The target was a CheW-like domain-containing protein from Alphaproteobacteria.

Target sequence: MASLQIIIFDVCGTACALHRSAVREFLPLPRLWRPPAMPRPVAGFFNLGGDAVPVLRLDVLFGLQKAEDAPEADLYRHLILIGAGGSAGPSALLVDRVLDVATVNAAQLSDVKQAETLNGCVEAEVTWGDRLVHLLSAERILLREEQQALAELGRQAQSRLDEWAVSA

Starting nanobody (VHH) binder, numbered sequentially along the chain: QVQLVESGGGLVQAGGTLKLSCAASGSISSFIFMAWYRQAPGKQRELVASISSRGRIYYADSVKGRFTISKDNAENTLYLRMNSLKPEDTAVYYCKAERFTSRGFRDYWGQGTQVTVSS

In silico complex, binder last:
Amino acid sequence: MASLQIIIFDVCGTACALHRSAVREFLPLPRLWRPPAMPRPVAGFFNLGGDAVPVLRLDVLFGLQKAEDAPEADLYRHLILIGAGGSAGPSALLVDRVLDVATVNAAQLSDVKQAETLNGCVEAEVTWGDRLVHLLSAERILLREEQQALAELGRQAQSRLDEWAVSA
Amino acid sequence: QVQLVESGGGLVQAGGTLKLSCAASGSISSFIFMAWYRQAPGKQRELVASISSRGRIYYADSVKGRFTISKDNAENTLYLRMNSLKPEDTAVYYCKAERFTSRGFRDYWGQGTQVTVSS
């Protein structure tokens, strides 16, 4: 009976999760800067300890439609910081709200075979309370080509951040 | 139920220093992060700085290099040391904390403390 820790969060009313081990940190949503001509899923970048960290909109990646935001919704939105591959620093996923951390047995996970929802990155489903939760594979959130494009955008954003940096 | 109470605000001249405190009624070691927000008149509340349970720190660009966030788990208190204050820093400053509980995710706000920076 292997048990798994998952982080459960909301994206446009859809309950999603990541393995706890894939989550490095939770951060509040900061002010972002967004260079022109960014791909739609890129909400922007923020300065985390001198690093330009890209922020990805999961609602856009999943093709979900969001109703008009409440005026202070951003105060409750979260970034979920996930690990970086290769030379690109970490990335952040923008979600509507972190909901819970849960321990589930692997036997509670159902295979997802025909669902191509959520950009094909769902590896399993689990019931949490009365909601169905889509457990995502962090490494499948972006396709290989999208990862490469994001890494190039990250290098450009980092160069801009370095140009305007004030000596501490 | 956790209560957060800010203190240390006041009137200060530009270039001055203030240290804000946020005292929690319970242990702060269980929060996944704590943060300072501020709201100037007529503007939306904005994130100023945050510190995670693992000690990862974020600063808004407008305060980086001037403000220092810290916490003291033994005293259950979050701090914001504000140096080189500018009139643009005038705002109500709010403490926020978030954690997982047995009943799910919870967030807590303080009542705010006024900071006024005169030119």

All structures and binding effects described here were computed, and none was measured.

Given Phe33His in CDR1, the first substitution, the model expected greatly diminished binding relative to the starting design. Phe33 had rested against target Phe26, Pro28 and His78. Histidine stayed against Phe26 and Pro28 and added a hydrogen bond to the Phe26 backbone, but no longer reached His78. Binder Ser50 also left target Pro28, and binder Arg56 lost its salt bridge to target Glu25. The new bond apparently could not make up for a smaller, more polar ring, and Phe33 was retained.

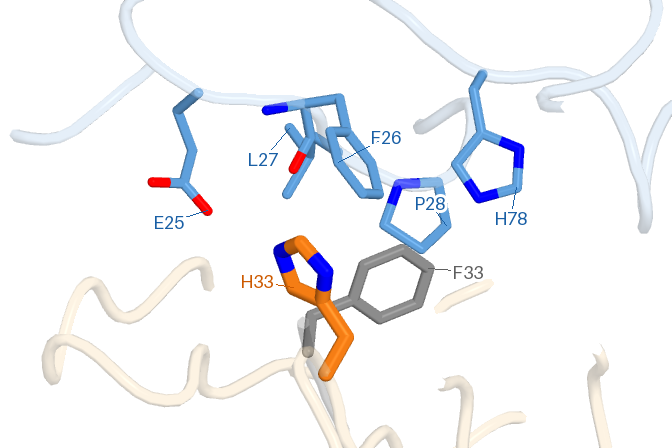
Phe33His is shown with the old side chain in gray, the new one in orange, and target Glu25, Phe26, Leu27, Pro28 and His78 in blue. These views use one predicted model apiece and draw its polar contacts as dashes; the text follows the consensus of the predictions, so the two can differ.

Introduced into the running best, still the starting design, Lys96Trp in CDR3 produced a large predicted loss in binding. Lys96 had donated a hydrogen bond to the backbone of target Leu75. The variant could not be placed reliably on the target, so its contacts were unknown. A rigid, bulky indole was probably a poor replacement for a slender chain ending in an amine.

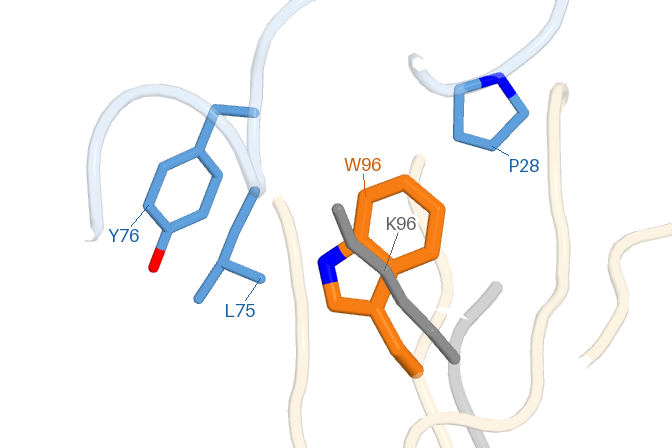
Lys96Trp is shown with target Pro28, Leu75 and Tyr76.

When the binder took on Ile32Leu in CDR1, the computed result was essentially no change in binding. Leucine lay against target Phe26, as isoleucine had. Elsewhere, binder Phe100 gained contact with target Ile7, while binder Tyr58 lost contact with target Asn47. Either aliphatic isomer seemed able to cover the target ring, and the running best kept Ile32.

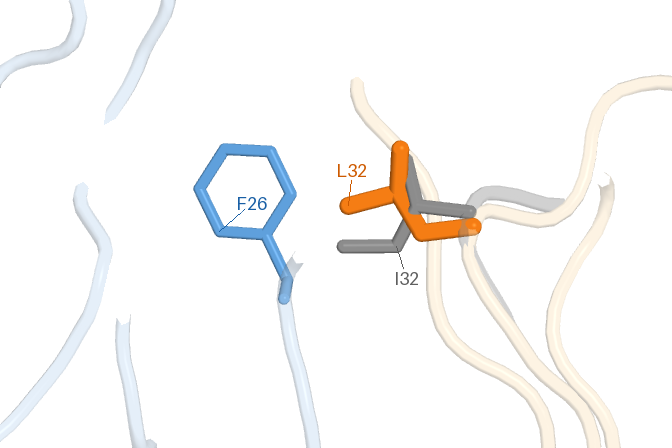
Ile32Leu is shown beside target Phe26.

The model suggested that Tyr58His in CDR2 left affinity far lower than before. Tyr58 had spanned target Pro30, Phe46 and Asn47, and no dependable binding geometry emerged for the variant. Proline and phenylalanine both pair well with a broad aromatic face, which the smaller, more polar imidazole may have failed to supply.

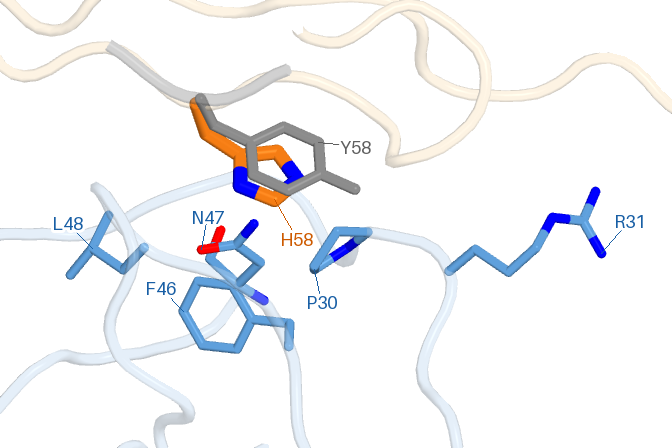
Tyr58His is shown with target Pro30, Arg31, Phe46, Asn47 and Leu48.

The binder was next changed by Phe33Tyr in CDR1, and severe impairment of predicted binding followed. The substitution added only a hydroxyl to the ring that had met target Phe26, Pro28 and His78, yet the position of the whole binder became uncertain. The site plausibly lacked either the room or a hydrogen-bonding partner for a polar group at the ring's tip.

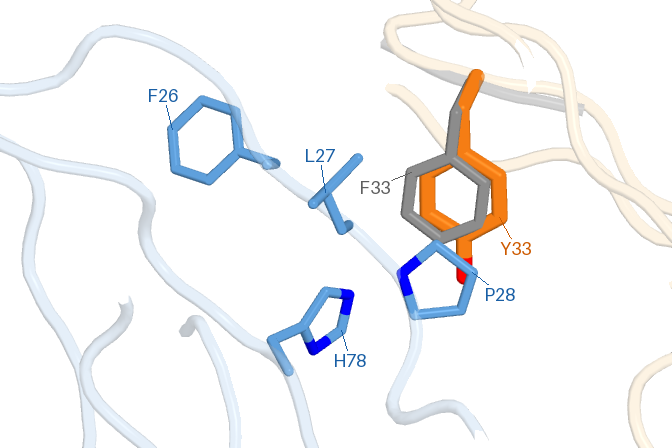
Phe33Tyr is shown with target Phe26, Leu27, Pro28 and His78.

Given Ser52Lys in CDR2, the model expected sharply diminished binding. Ser52 had formed a hydrogen bond with target Glu25. Although lysine could in principle pair with that carboxylate, the variant yielded no trustworthy complex. One interpretation was that the position needed a short side chain, and that a complementary charge could not compensate for excess length.

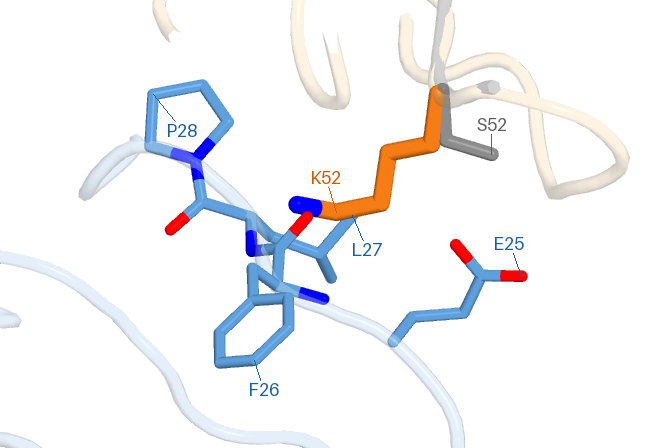
Ser52Lys is shown with target Glu25, Phe26, Leu27 and Pro28, with the variant laid onto the earlier design's pose.

Introduced into the running best, Arg54Pro in CDR2 produced a large loss in modelled binding. Arg54 had lain against target Glu25, whereas proline made no persistent contact with the target. Binder Phe33, Ser50 and Arg56 also lost their packing against target His78, Pro28 and Leu48, respectively. These wider changes suggested that proline's constrained backbone disturbed the loop and its seating. The starting design remained the running best.

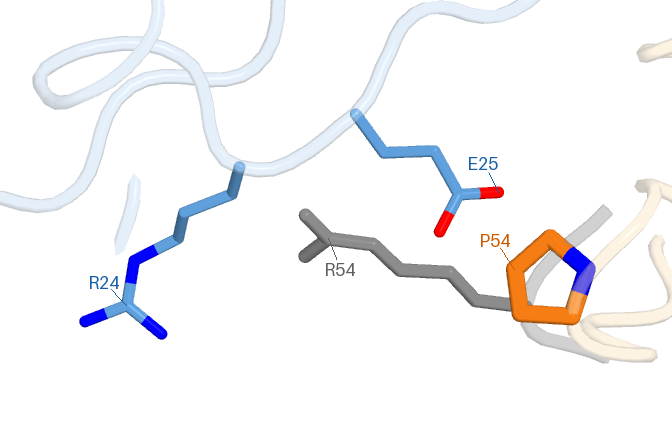
Arg54Pro is shown with target Arg24 and Glu25.

When the binder took on Arg56His in CDR2, the result was an improvement in predicted binding. Arg56 had formed a salt bridge with target Glu25 and packed against Glu25, Leu48 and Leu81, but it had also held a positive charge near target Arg24. Histidine replaced these interactions with a hydrogen bond to Glu25, and binder Tyr58 lost contact with target Asn47. Relief of charge repulsion by the shorter, largely neutral side chain may have outweighed the lost salt bridge and packing. Arg56His was carried forward into the running best.

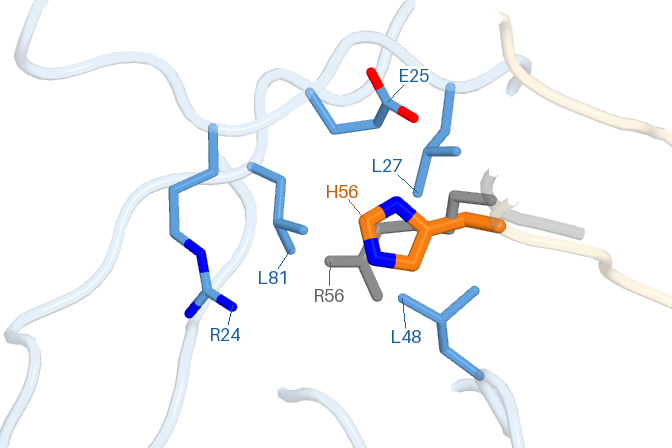
Arg56His is shown with target Arg24, Glu25, Leu27, Leu48 and Leu81.

The model suggested that Phe100Tyr in CDR3 left affinity lower than that of the new running best. Phe100 had nestled among target Phe26, Val98, Asp100 and Val101, of which tyrosine retained only Val101. The backbone hydrogen bond between binder Phe105 and target Leu99 disappeared, as did the contacts of binder Phe33 with target Leu27 and binder Arg54 with target Glu25. The hydroxyl probably displaced the ring from a largely nonpolar patch and shifted the loop with it. Phe100 was retained.

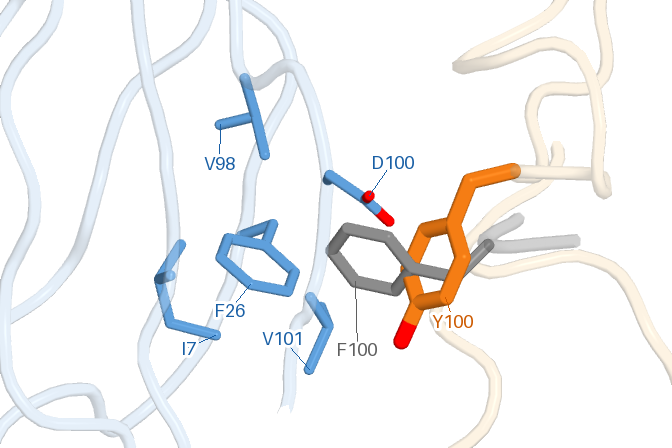
Phe100Tyr is shown with target Ile7, Phe26, Val98, Asp100 and Val101.

The binder, now carrying His56, was again changed by Phe33Tyr. What followed was a severe impairment of computed binding. In the running best, Phe33 sat against target Phe26, Leu27, Pro28 and His78. The variant docked differently, with Tyr33 touching target Gln5, Val101, Ala102 and Thr103 and forming a hydrogen bond to Thr103. This relocation was consistent with the earlier inference that the original site accommodated the hydroxyl poorly.

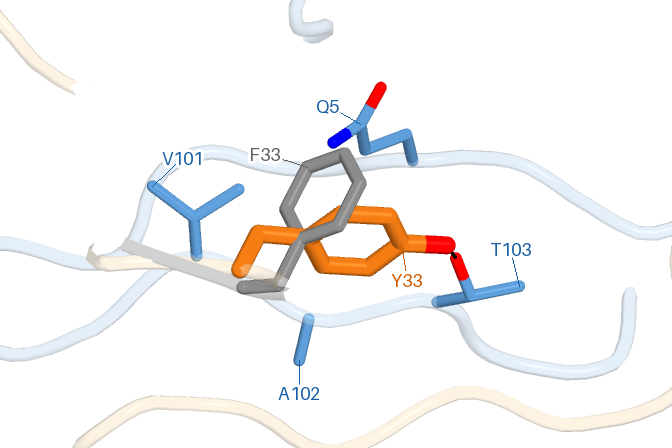
Phe33Tyr is shown with target Gln5, Val101, Ala102 and Thr103, with the earlier binder laid onto the variant's pose.

Given Phe33His in the same His56 background, the model expected greatly diminished binding. Histidine maintained contact with target Phe26, Leu27 and Pro28 and, as in the first round, gained a hydrogen bond to the Phe26 backbone while losing His78. Binder Arg54 also parted from target Glu25. The recurrence of the penalty without Arg56 suggested that it arose mainly at position 33 rather than from the salt bridge lost in the first round.

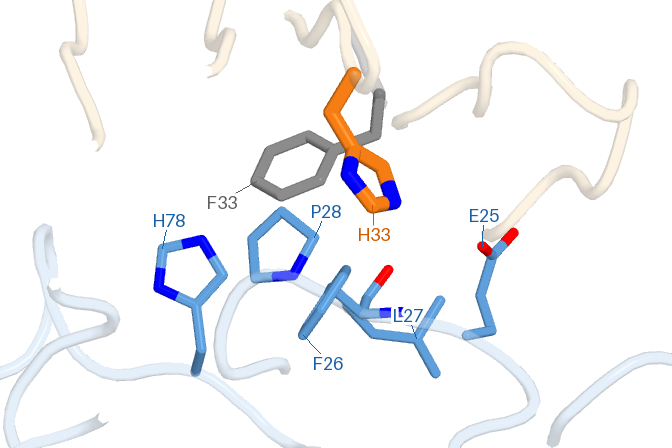
Phe33His is shown with target Glu25, Phe26, Leu27, Pro28 and His78.

Introduced into the running best, Phe33Thr produced a predicted loss in binding, though a milder one than histidine or tyrosine had. The short side chain reached only target Pro28, giving up Phe26, Leu27 and His78, and binder Trp109 lost its hydrogen bond to target Tyr76. Taken together, the variants suggested that leaving this site partly empty cost less than filling it with a ring bearing polar atoms. Phe33 stayed in place.

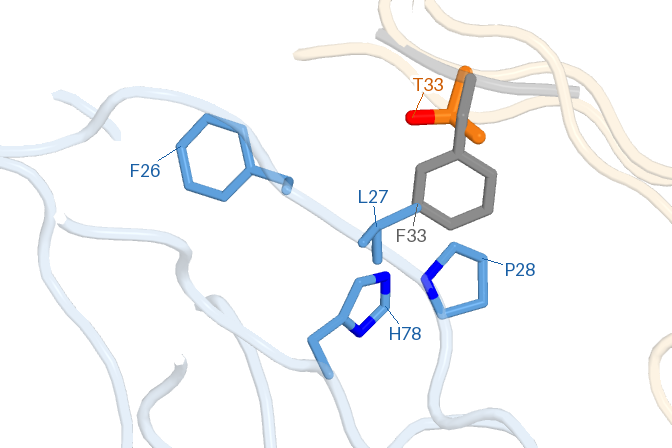
Phe33Thr is shown with target Phe26, Leu27, Pro28 and His78.

When the binder took on Phe105Leu in CDR3, the modelled result was an improvement in binding. Phe105 had leaned on target His78, Val98 and Leu99, with a backbone-to-backbone hydrogen bond to Leu99. Leucine preserved that bond and the Val98 contact, gave up the other packing, and added a hydrogen bond from its own backbone to target Arg97. The smaller hydrophobic side chain may have let the loop settle more closely along the target strand. Phe105Leu joined Arg56His in the running best.

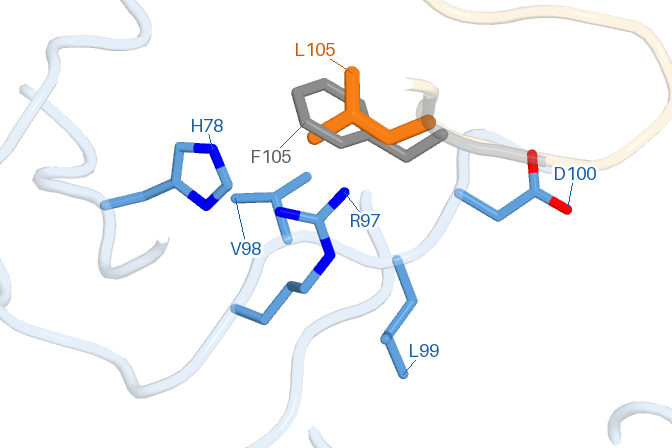
Phe105Leu is shown with target His78, Arg97, Val98, Leu99 and Asp100.

The model suggested that Asp107Trp in CDR3 left affinity about where it was. Asp107 had touched target Tyr76 and formed a salt bridge with target Arg97. Tryptophan lay against both residues, and binder Lys96 gained contact with Tyr76. The broad indole surface appeared to compensate for the lost charge pair without surpassing it, and the running best kept Asp107.

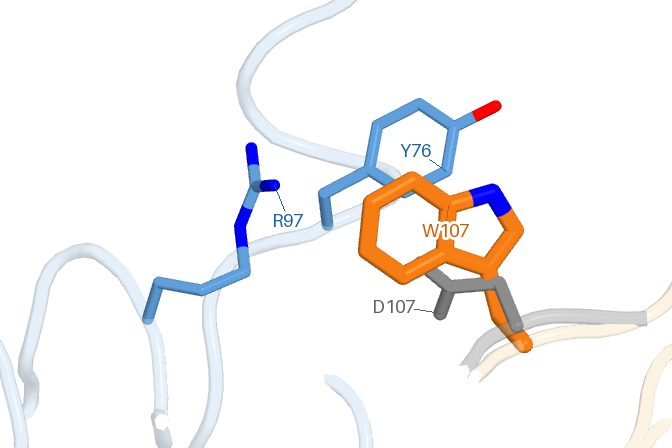
Asp107Trp is shown with target Tyr76 and Arg97.

The binder was then changed by Glu98Tyr in CDR3, and a large impairment of predicted binding followed. Glu98 had both rested against target His78 and formed a hydrogen bond with it, whereas tyrosine kept only the packing. Binder Phe100 lost contact with target Phe26, although binder Ser52 gained packing against target Glu25. The penalty likely reflected the missing polar partner for His78, together with crowding of the nearby aromatic contacts. The substitution was not kept.

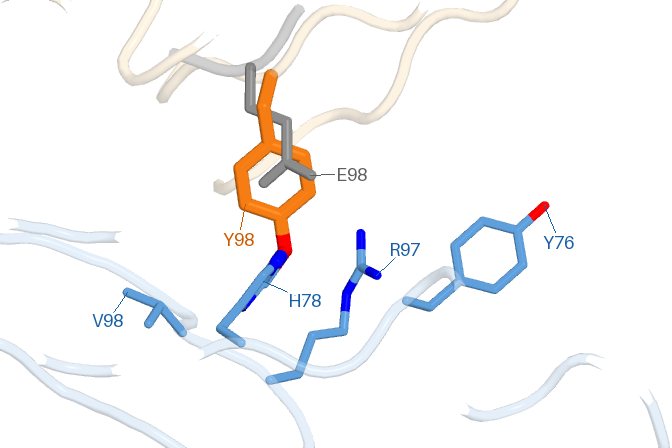
Glu98Tyr is shown with target Tyr76, His78, Arg97 and Val98.

The best design overall was Arg56His/Phe105Leu. It was predicted to bind far better than the starting design, and its interface was modelled with confidence.

Final sequence: QVQLVESGGGLVQAGGTLKLSCAASGSISSFIFMAWYRQAPGKQRELVASISSRGHIYYADSVKGRFTISKDNAENTLYLRMNSLKPEDTAVYYCKAERFTSRGLRDYWGQGTQVTVSS

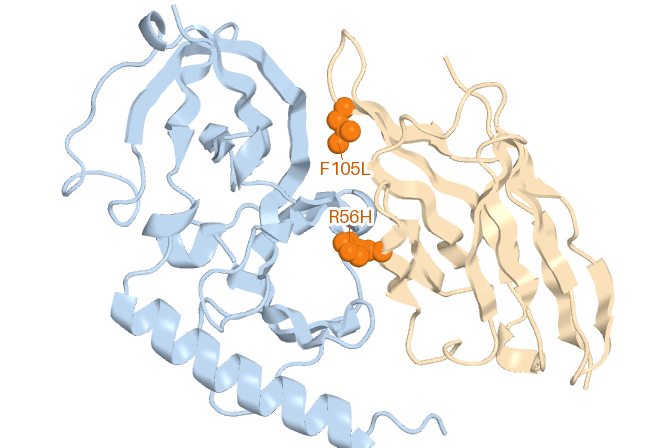
The whole final complex is shown with the target in pale blue, the binder in pale orange and the Arg56His/Phe105Leu side chains as orange spheres.

For this target, the predictions favored plain phenyl rings at binder positions 33 and 100. Phe33 covered target Phe26, Leu27, Pro28 and His78, while Phe100 bridged target Phe26 and the strand carrying Val98 and Val101. Binder position 58 favored tyrosine over histidine against target Pro30 and Phe46. At binder position 105, leucine was preferred to phenylalanine, with the backbone bonded to target Arg97 and Leu99. Framework residues completed the surface but were not varied: binder Tyr37, Arg45 and Trp109 met target Leu75, binder Leu47 met target Pro28 and Pro30, and binder Glu46 paired with target Arg31.

Among the polar contacts, the predictions favored compact hydrogen-bonding side chains, binder Ser52 and His56, facing target Glu25, which formed a salt bridge with binder Arg54 in the final complex. They also favored keeping binder Lys96 for the backbone of target Leu75 and binder Glu98 for target His78. Binder position 32 accepted isoleucine or leucine, and position 107 accepted aspartate or tryptophan. The features predicted to be best avoided in the binder were a ring hydroxyl at 33 or 100, histidine or threonine at 33, proline at 54, arginine at 56 beside target Arg24, and larger replacements for the hydrogen-bonding residues at 52, 96 and 98.